# Shaping a nanobody against a nuclear transport factor 2 family protein

A tryptophan on a strand of the target offers its broad indole ring to an approaching binder, with other aromatic rings and several acidic side chains sharing the site. The target is a nuclear transport factor 2 family protein from Actinomycetota, and our binder is a nanobody.

Target sequence: MDQQTTAVDRFLDALRDATIPGCDAWASDAVLDATVPHWRFHARGADAIRATYRQWFADPGRFEELQRQPVPGGEVVRYVLAWTEDGVPHTAHHAHFLGVDGDRIVTDVVLCGGRWPAALMAEMEAADAV

Starting nanobody: QVQLQESGGGLVQPGSSLRLSCAASGFTFEDYPMHWVRQAPGKGPEWVSIILGYNNITNYATSVKGRFSISRDNPSKTLYLQMNSLRPEDSAVYYCARVSRGTFDREYILGFAYRGQGTQVTVSS

In silico complex, binder last:
Amino acid sequence: MDQQTTAVDRFLDALRDATIPGCDAWASDAVLDATVPHWRFHARGADAIRATYRQWFADPGRFEELQRQPVPGGEVVRYVLAWTEDGVPHTAHHAHFLGVDGDRIVTDVVLCGGRWPAALMAEMEAADAV
Amino acid sequence: QVQLQESGGGLVQPGSSLRLSCAASGFTFEDYPMHWVRQAPGKGPEWVSIILGYNNITNYATSVKGRFSISRDNPSKTLYLQMNSLRPEDSAVYYCARVSRGTFDREYILGFAYRGQGTQVTVSS
Repeated sequence: MDQQTTAVDRFLDALRDATIPGCDAWASDAVLDATVPHWRFHARGADAIRATYRQWFADPGRFEELQRQPVPGGEVVRYVLAWTEDGVPHTAHHAHFLGVDGDRIVTDVVLCGGRWPAALMAEMEAADAV
Repeated sequence: QVQLQESGGGLVQPGSSLRLSCAASGFTFEDYPMHWVRQAPGKGPEWVSIILGYNNITNYATSVKGRFSISRDNPSKTLYLQMNSLRPEDSAVYYCARVSRGTFDREYILGFAYRGQGTQVTVSS
């Protein structure tokens, strides 16, 4: 059973596959509201949003965790995305509140926990264990 | 192999300006956010500023905001820090730093960054 790909499907595929420059998931006037550790910024327009995500996700990877919840007017998405960068495994922990109009994302509120290399993840796991 | 080389430091009076440079090689410069970090003698390192690679969005430590300006020239693979209204407390060795793409965690940068040998800035009355 085939399903049509949505704007959110195309966005998530482009993150995983590192194909953001060619991704058309955003409306031309879409707005990114990004909260990252110690900082908040906005990117306005599809080109600026692609520039942001291209920088973040330039290496193909896999979702280690992925939860999607449809909501009125869009979708809430939470994931852990893993990739290898300069030979070092990394993860990113993101939650998104995505507003969708037709087949385009019009708003993207992302909460980013950071981008962690494997050594830092191992330290966090060791500290969390009793 | 990642290489970073800072330059442009010196001895100046309070209220003066300096422009620091950082030459980068061994990686795709434009793919990485770049940072400035400083360390005064006998003190721990202090994060100063970040600039993103593609969209040139910037941020600053509160101690330097309004006085310092970070910029980059991706074709020449060079990072800059314009420091205005210098104060004695700005005296430190200044380092440019690179970590992973999109890393914004200031504490991680202080502990895990590639950096050069640094350039000394001394502000003395």

That tryptophan is target W39. Numbering runs sequentially along each chain and follows no antibody scheme. Every structure and outcome here comes from prediction, not from measurement.

Substitutions are always in the binder. Each mutant is built on the parent sequence, the best design so far, and replaces it only by ranking higher.

## 1. Y32L/S100G/F104Y

In the binder's CDR1, Y32 hydrogen-bonds to target D86. In CDR3, S100 rests on target H90, and F104 sits among target V36, W39, F41 and W56. Which should bind more strongly, mutant or parent?

Result: The parent, by prediction. The mutant has no reliable pose. Leucine cannot make the tyrosine's hydrogen bond, but any of the substitutions could be responsible.

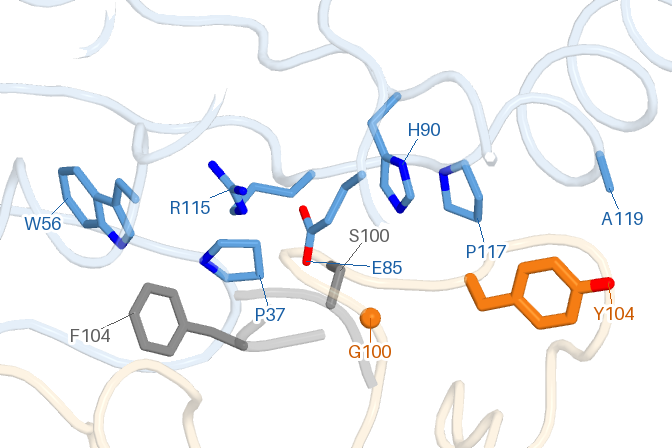
F104Y and S100G overlaid on the parent's pose, with old side chains gray, new ones orange, and target residues, including W56 and H90, blue. In every panel, a dashed line is a polar contact in that particular model; the text counts only contacts that most of the models share.

## 2. L52A/R101Q

CDR2's L52 lies against target W39 and F41. CDR3's R101 forms a salt bridge with target D59, contacts Q55 and A58, and makes backbone hydrogen bonds to E85 and R115. Does this pair bring stronger binding?

Result: No, predicted binding weakens, and the pose is uncertain. Glutamine lacks the charge to pair with target D59, a plausible cost.

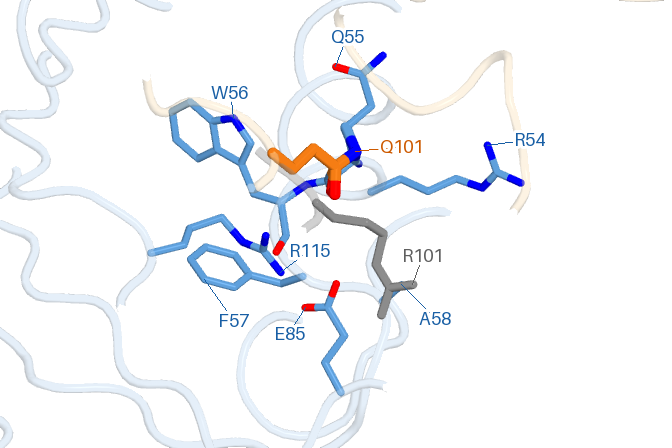
R101Q beside target Q55, A58, E85 and R115.

## 3. L52I/G102A

Binder L52, on target W39 and F41, becomes its isomer. CDR3's G102, which grazes target Q55, W56 and R115, gains a methyl group. Do such small changes affect binding at all?

Result: Yes, they are predicted to weaken it. No dependable pose shows why, though the loop may need glycine's flexibility at 102.

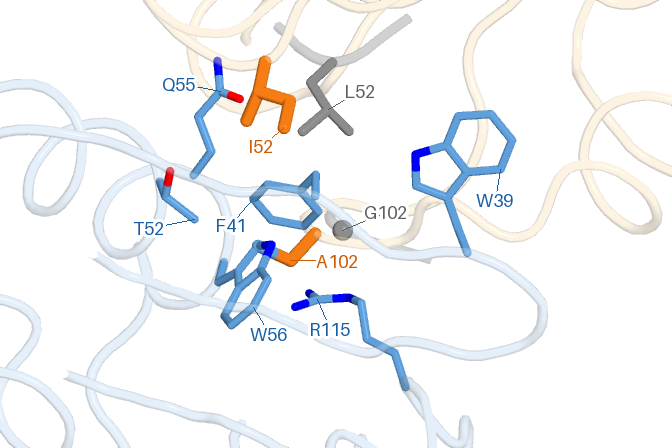
G102A and L52I near target W39, F41, Q55 and W56.

## 4. P33D/N56D/S100P

CDR1's P33 leans on target Q55, CDR2's N56 has no lasting contact, and binder S100 meets target H90. True or false: this mutant loses binding?

Result: True, in the prediction. It cannot be placed with confidence, so the cause is open. Adding negative charge near an already acidic site is one possibility.

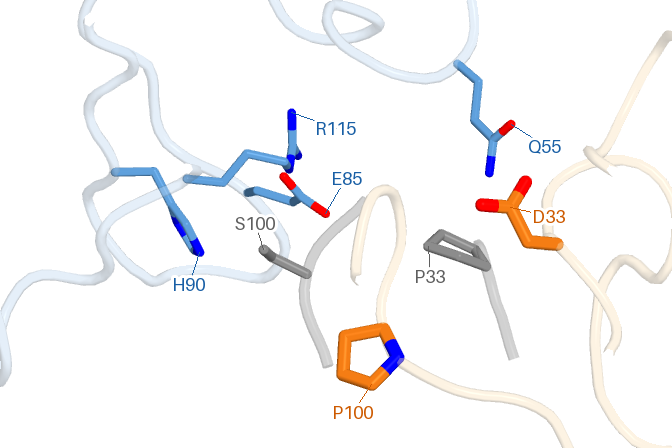
S100P and P33D with target Q55, E85 and H90.

## 5. R98N/S100W/R101K

In CDR3, R98 pairs with target D86, S100 touches target H90, and R101 pairs with target D59. How does this mutant rank against the parent sequence?

Result: The parent is predicted to bind more strongly, and the mutant's pose is unresolved. Removing one positive charge and shortening another's reach could disturb the salt bridges, while tryptophan might crowd the loop.

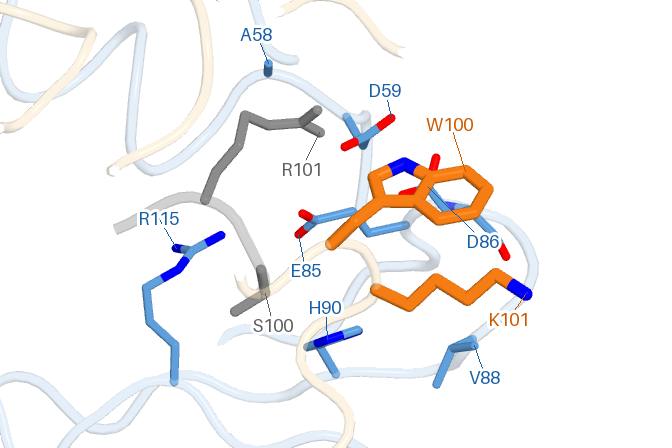
R101K and S100W overlaid on the parent's pose, near target D59, E85, D86 and H90.

## 6. Y32F/Y108T/F112D

Binder Y32 bonds to target D86. In CDR3, Y108 covers target P117 and L120, while F112 has no regular partner. Does this combination strengthen binding?

Result: No, computed binding weakens, with no trustworthy pose. The missing hydroxyl at 32 or the new acid at 112 might matter, but their effects cannot be separated from Y108T.

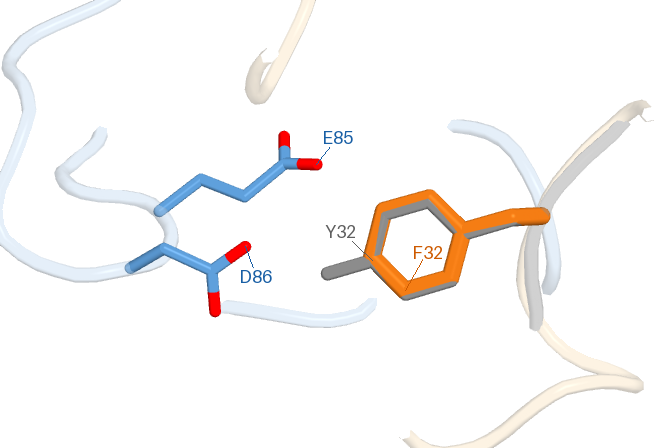
Y32F overlaid on the parent's pose, beside target E85 and D86.

## 7. T58S/N59G/Y108W

In CDR2, T58 brushes target W39 and N59 rests against it. Binder Y108 lies on target P117 and L120. Does this mutant do anything to binding?

Result: Yes, it weakens modelled binding, and no clear pose emerges. Glycine leaves no side chain to meet target W39, and tryptophan may be too bulky at 108.

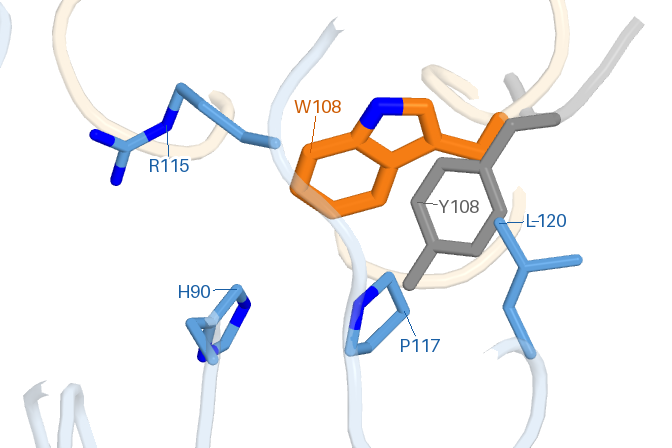
Y108W near target P117 and L120.

## 8. S100N/R101H

Binder S100 contacts target H90, and its neighbour R101 reaches target D59. True or false: replacing both costs some binding?

Result: True, binding is predicted to fall. The pose is uncertain, but histidine, shorter than arginine and mostly neutral, is probably a poor partner for the aspartate.

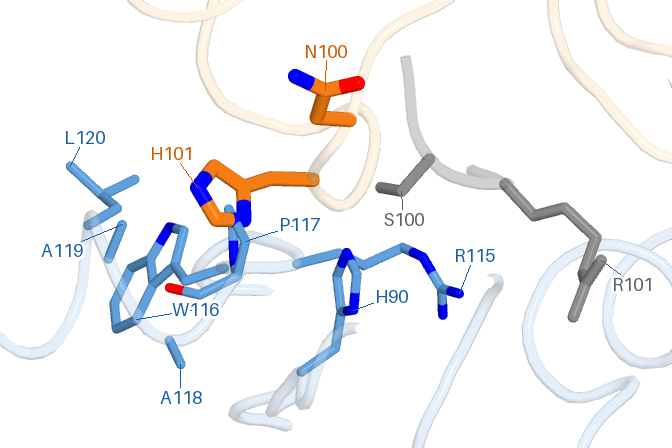
R101H and S100N overlaid on the parent's pose, with target H90, R115 and W116.

## 9. F104Y/Y108I

Binder F104 nestles among target V36, W39, F41 and W56, and binder Y108 covers target P117 and L120. Which binds more strongly, parent or mutant?

Result: The mutant appears stronger in the model and becomes the parent sequence. Y104 keeps its packing except with target F41 and adds a hydrogen bond to target W56. I108 only skims target L120, and binder R101 gains a bond to the backbone of target Q55.

Tyrosine probably suits this pocket by combining a ring with a polar tip. Mutant 1 also contains F104Y, so a losing combination need not condemn each member.

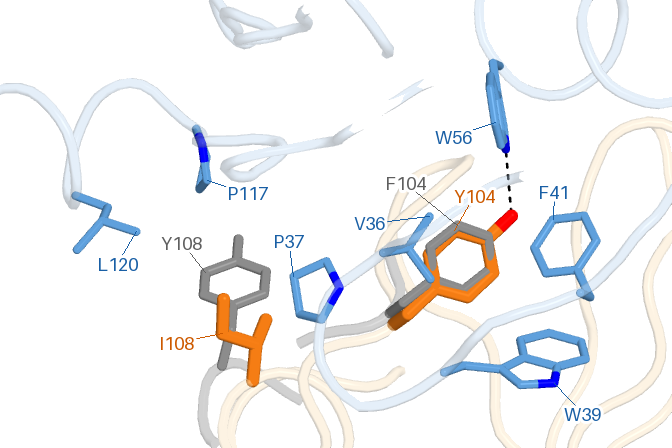
F104Y and Y108I with target V36, W39, W56, P117 and L120.

## 10. G53Q/S100N/G102N

CDR2's G53 bonds through its backbone to target Q55. Binder S100 meets target H90, and binder G102 grazes target W56 and R115. Do amide side chains here bring stronger binding?

Result: No, predicted binding weakens greatly, and no reliable pose remains. Glycine fits tight spaces and unusual backbone angles, so replacing either one may distort its loop.

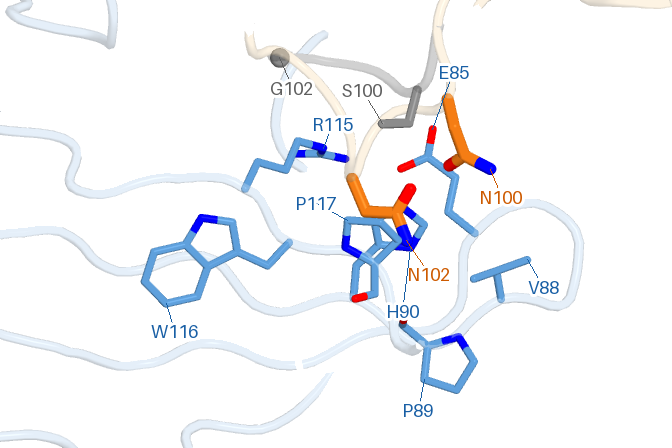
G102N and S100N overlaid on the parent's pose, near target E85, H90 and R115.

## 11. P33Y/R101N/T103Y

Binder P33 rests on target Q55. Binder R101 now bridges target D59 and E85, despite the like charge of nearby target R115, which CDR3's T103 lightly touches. Does this mutant alter binding at all?

Result: Yes, it sharply weakens predicted binding. With the pose unresolved, we can only infer that short, neutral asparagine forfeits the salt bridges. The added rings may also interfere.

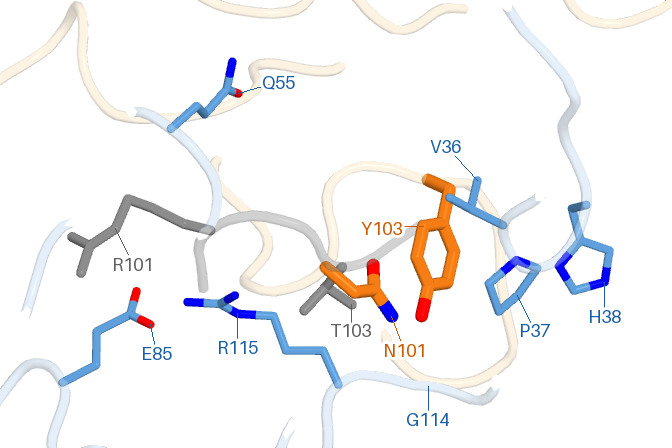
R101N and T103Y overlaid on the parent's pose, with target Q55, E85 and R115.

## 12. P33Y/Y54S

Binder P33 contacts target Q55, while CDR2's Y54 lies along target A51 and R54 in a helix, hydrogen-bonding to the latter. True or false: this exchange costs binding?

Result: True, computed binding drops. Y33 packs against target Q55 and W56 and bonds to W56, and binder Y104 gains packing too. However, S54 has no steady contact, and hydrogen bonds vanish from binder G53 and R101 to target Q55 and from binder N55 to target T52. The looser hold on the helix probably outweighs the gains.

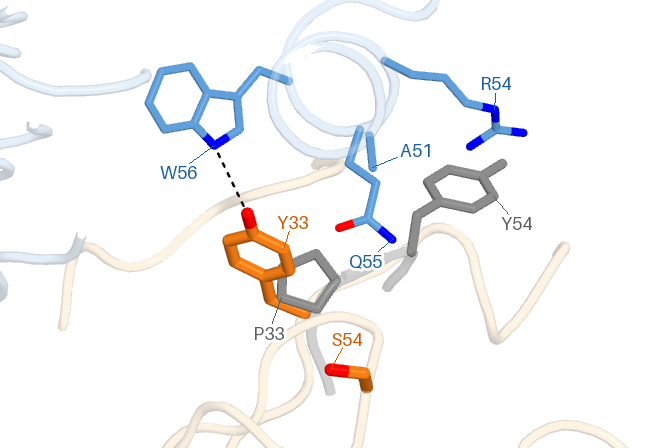
P33Y and Y54S beside target A51, R54, Q55 and W56.

## 13. P33L/L52R/Y104L

Binder P33 meets target Q55, binder L52 meets target W39 and F41, and binder Y104 fills the pocket at target W56. Where does this mutant rank beside the parent sequence?

Result: The parent is expected to bind far more strongly, and the mutant has no convincing pose. Likely causes include losing the ring and hydroxyl at 104 and pushing a bulky charged group into a hydrophobic patch at 52.

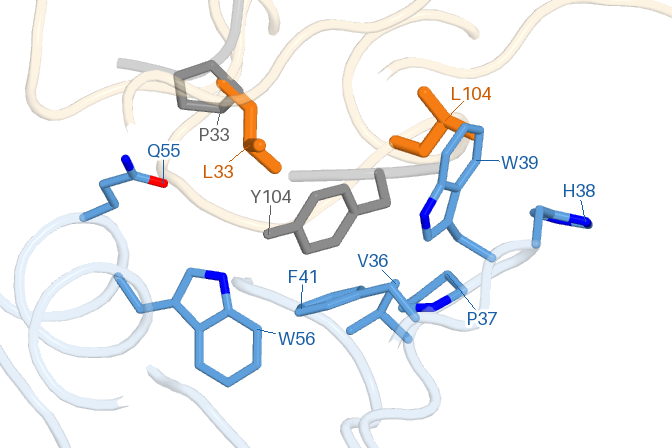
Y104L and P33L among target V36, W39, Q55 and W56.

## 14. P33E/S100P/F112Y

Binder P33 and S100 rest on target Q55 and H90 respectively, and binder F112 has no consistent contact. Does this set bring stronger binding?

Result: Yes, stronger binding is predicted, and all three substitutions carry forward. E33 keeps the packing on target Q55 and adds a hydrogen bond to it. P100 stays on target H90, Y112 brushes target E123, and binder D105 now meets target P37.

Proline may steady CDR3, and glutamate may reach where the aspartate of mutant 4, which also carries S100P, cannot. Neither effect is isolated.

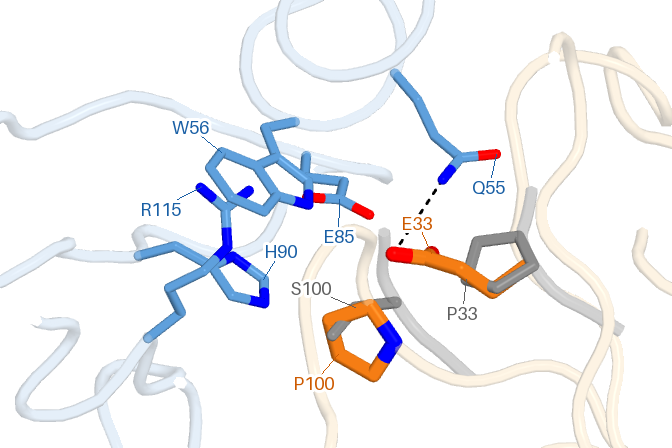
S100P and P33E with target Q55, W56 and H90.

## 15. L52G/N59F/T103N

Binder L52 lies on target W39 and F41, binder N59 on target W39, and binder T103 just reaches target R115. Does changing them do anything to binding?

Result: Yes, it strengthens predicted binding, giving a new parent sequence. F59 covers target W39 and F41, G52 only grazes target Q55, and N103 bonds to the backbone of target R115. Binder framework residue W47 replaces binder I50 against target W39. Binder D31 and Y54 gain backbone bonds to target Q55, while bonds to target R54 and T52 disappear.

Phenylalanine plausibly takes over leucine's job, which could explain why L52 is dispensable here although the earlier mutants replacing it lose.

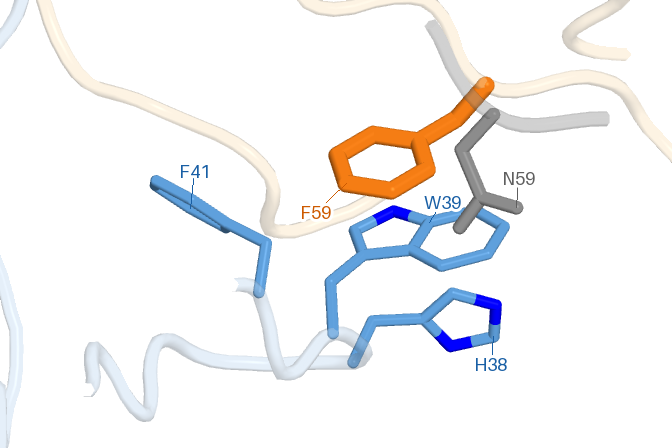
N59F beside target H38, W39 and F41.

## 16. V99A/G111R

In CDR3, V99 makes glancing contact with target E85, and G111 has no stable partner. True or false: this pair costs the binder some binding?

Result: False, it gains predicted binding, and both substitutions are kept. R111 forms a salt bridge with target E123, A99 still only grazes target E85, and binder Y32 gains a hydrogen bond to E85. The new charge pair is the likeliest explanation, though alanine may contribute.

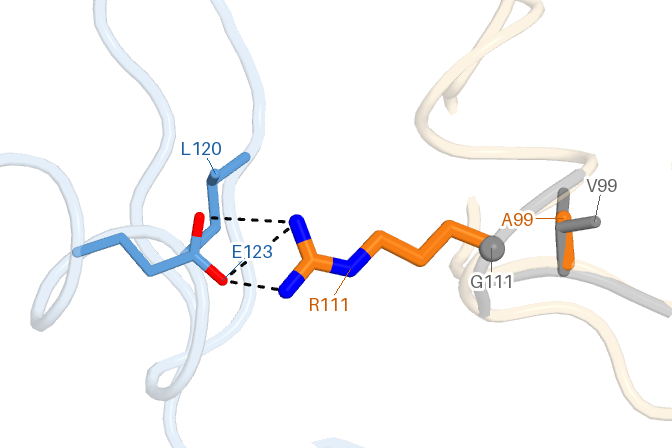
G111R and V99A with target L120 and E123.

## 17. R101K/Y104I

Binder R101 pairs with target D59 and E85. Binder Y104 contacts target V36, W39 and W56, hydrogen-bonding to the last. Which ranks higher for binding, mutant or parent?

Result: The parent, by a wide predicted margin. K101 keeps the salt bridge to target D59 but not to E85. I104 retains target V36 and W39, adding a backbone bond to W39, but loses W56. Binder Y32 also leaves target E85, while binder G102 gains a backbone bond to target R115. Preserving charge and hydrophobicity is apparently not enough without the same reach and shape.

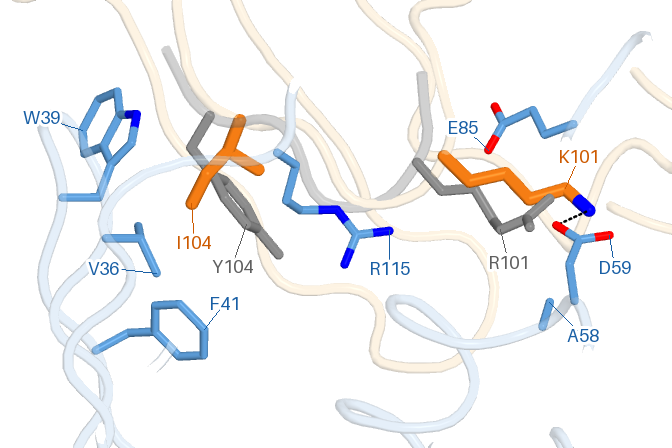
R101K and Y104I near target V36, W39, D59 and E85.

## 18. F59N/R98K/Y112E

Binder F59 covers target W39 and F41, binder R98 pairs with target D86, and binder Y112 now lies on target P117 and L120. Does this mutant bring stronger binding?

Result: No, modelled binding weakens greatly. N59 contacts target W39 but not F41, and E112 scarcely reaches target P117. K98 keeps its salt bridge, and binder Y32 trades packing on target E85 for a bond to D86. Lost aromatic packing is the probable cost.

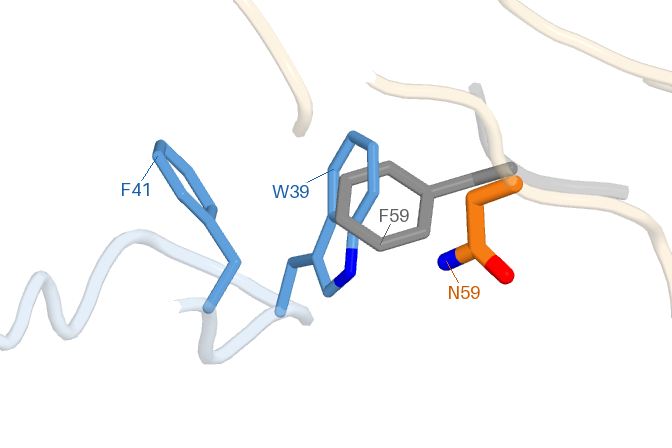
F59N against target W39 and F41.

## What this target wants

The best design is mutant 16, predicted to bind far better than the start. It carries P33E/L52G/N59F/V99A/S100P/T103N/F104Y/Y108I/G111R/F112Y.

Final sequence: QVQLQESGGGLVQPGSSLRLSCAASGFTFEDYEMHWVRQAPGKGPEWVSIIGGYNNITFYATSVKGRFSISRDNPSKTLYLQMNSLRPEDSAVYYCARAPRGNYDREIILRYAYRGQGTQVTVSS

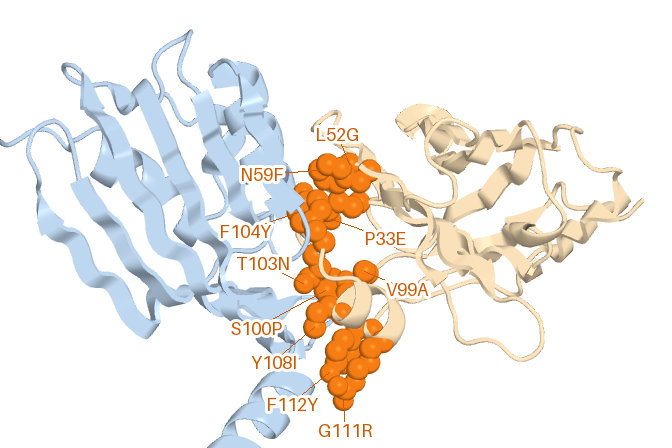
The whole final complex, with the target pale blue, the binder pale orange, and side chains that differ from the start as orange spheres.

Every mutant changes several positions, so preferences for single residues remain inferences. The predictions favor aromatic rings on the target's hydrophobic patches: binder F59 on target W39 and F41, binder Y104 with its bond to target W56, and binder Y112 on target P117 and L120. They also favor positive side chains facing the acids, with arginine at binder 101 for target D59 and E85, at 98 for target D86, and at 111 for target E123.

Along the helix around target Q55, the favored binder keeps Y54, carries glutamate at 33, and offers backbone hydrogen bonds from CDR1 and CDR2. In CDR3 it has proline at 100 against target H90 and asparagine at 103 for the backbone of target R115.

The predictions argue against replacing binder R101, even with lysine, against removing the rings at 54, 59, 104 or 112, and against adding side chains at G53 or G102.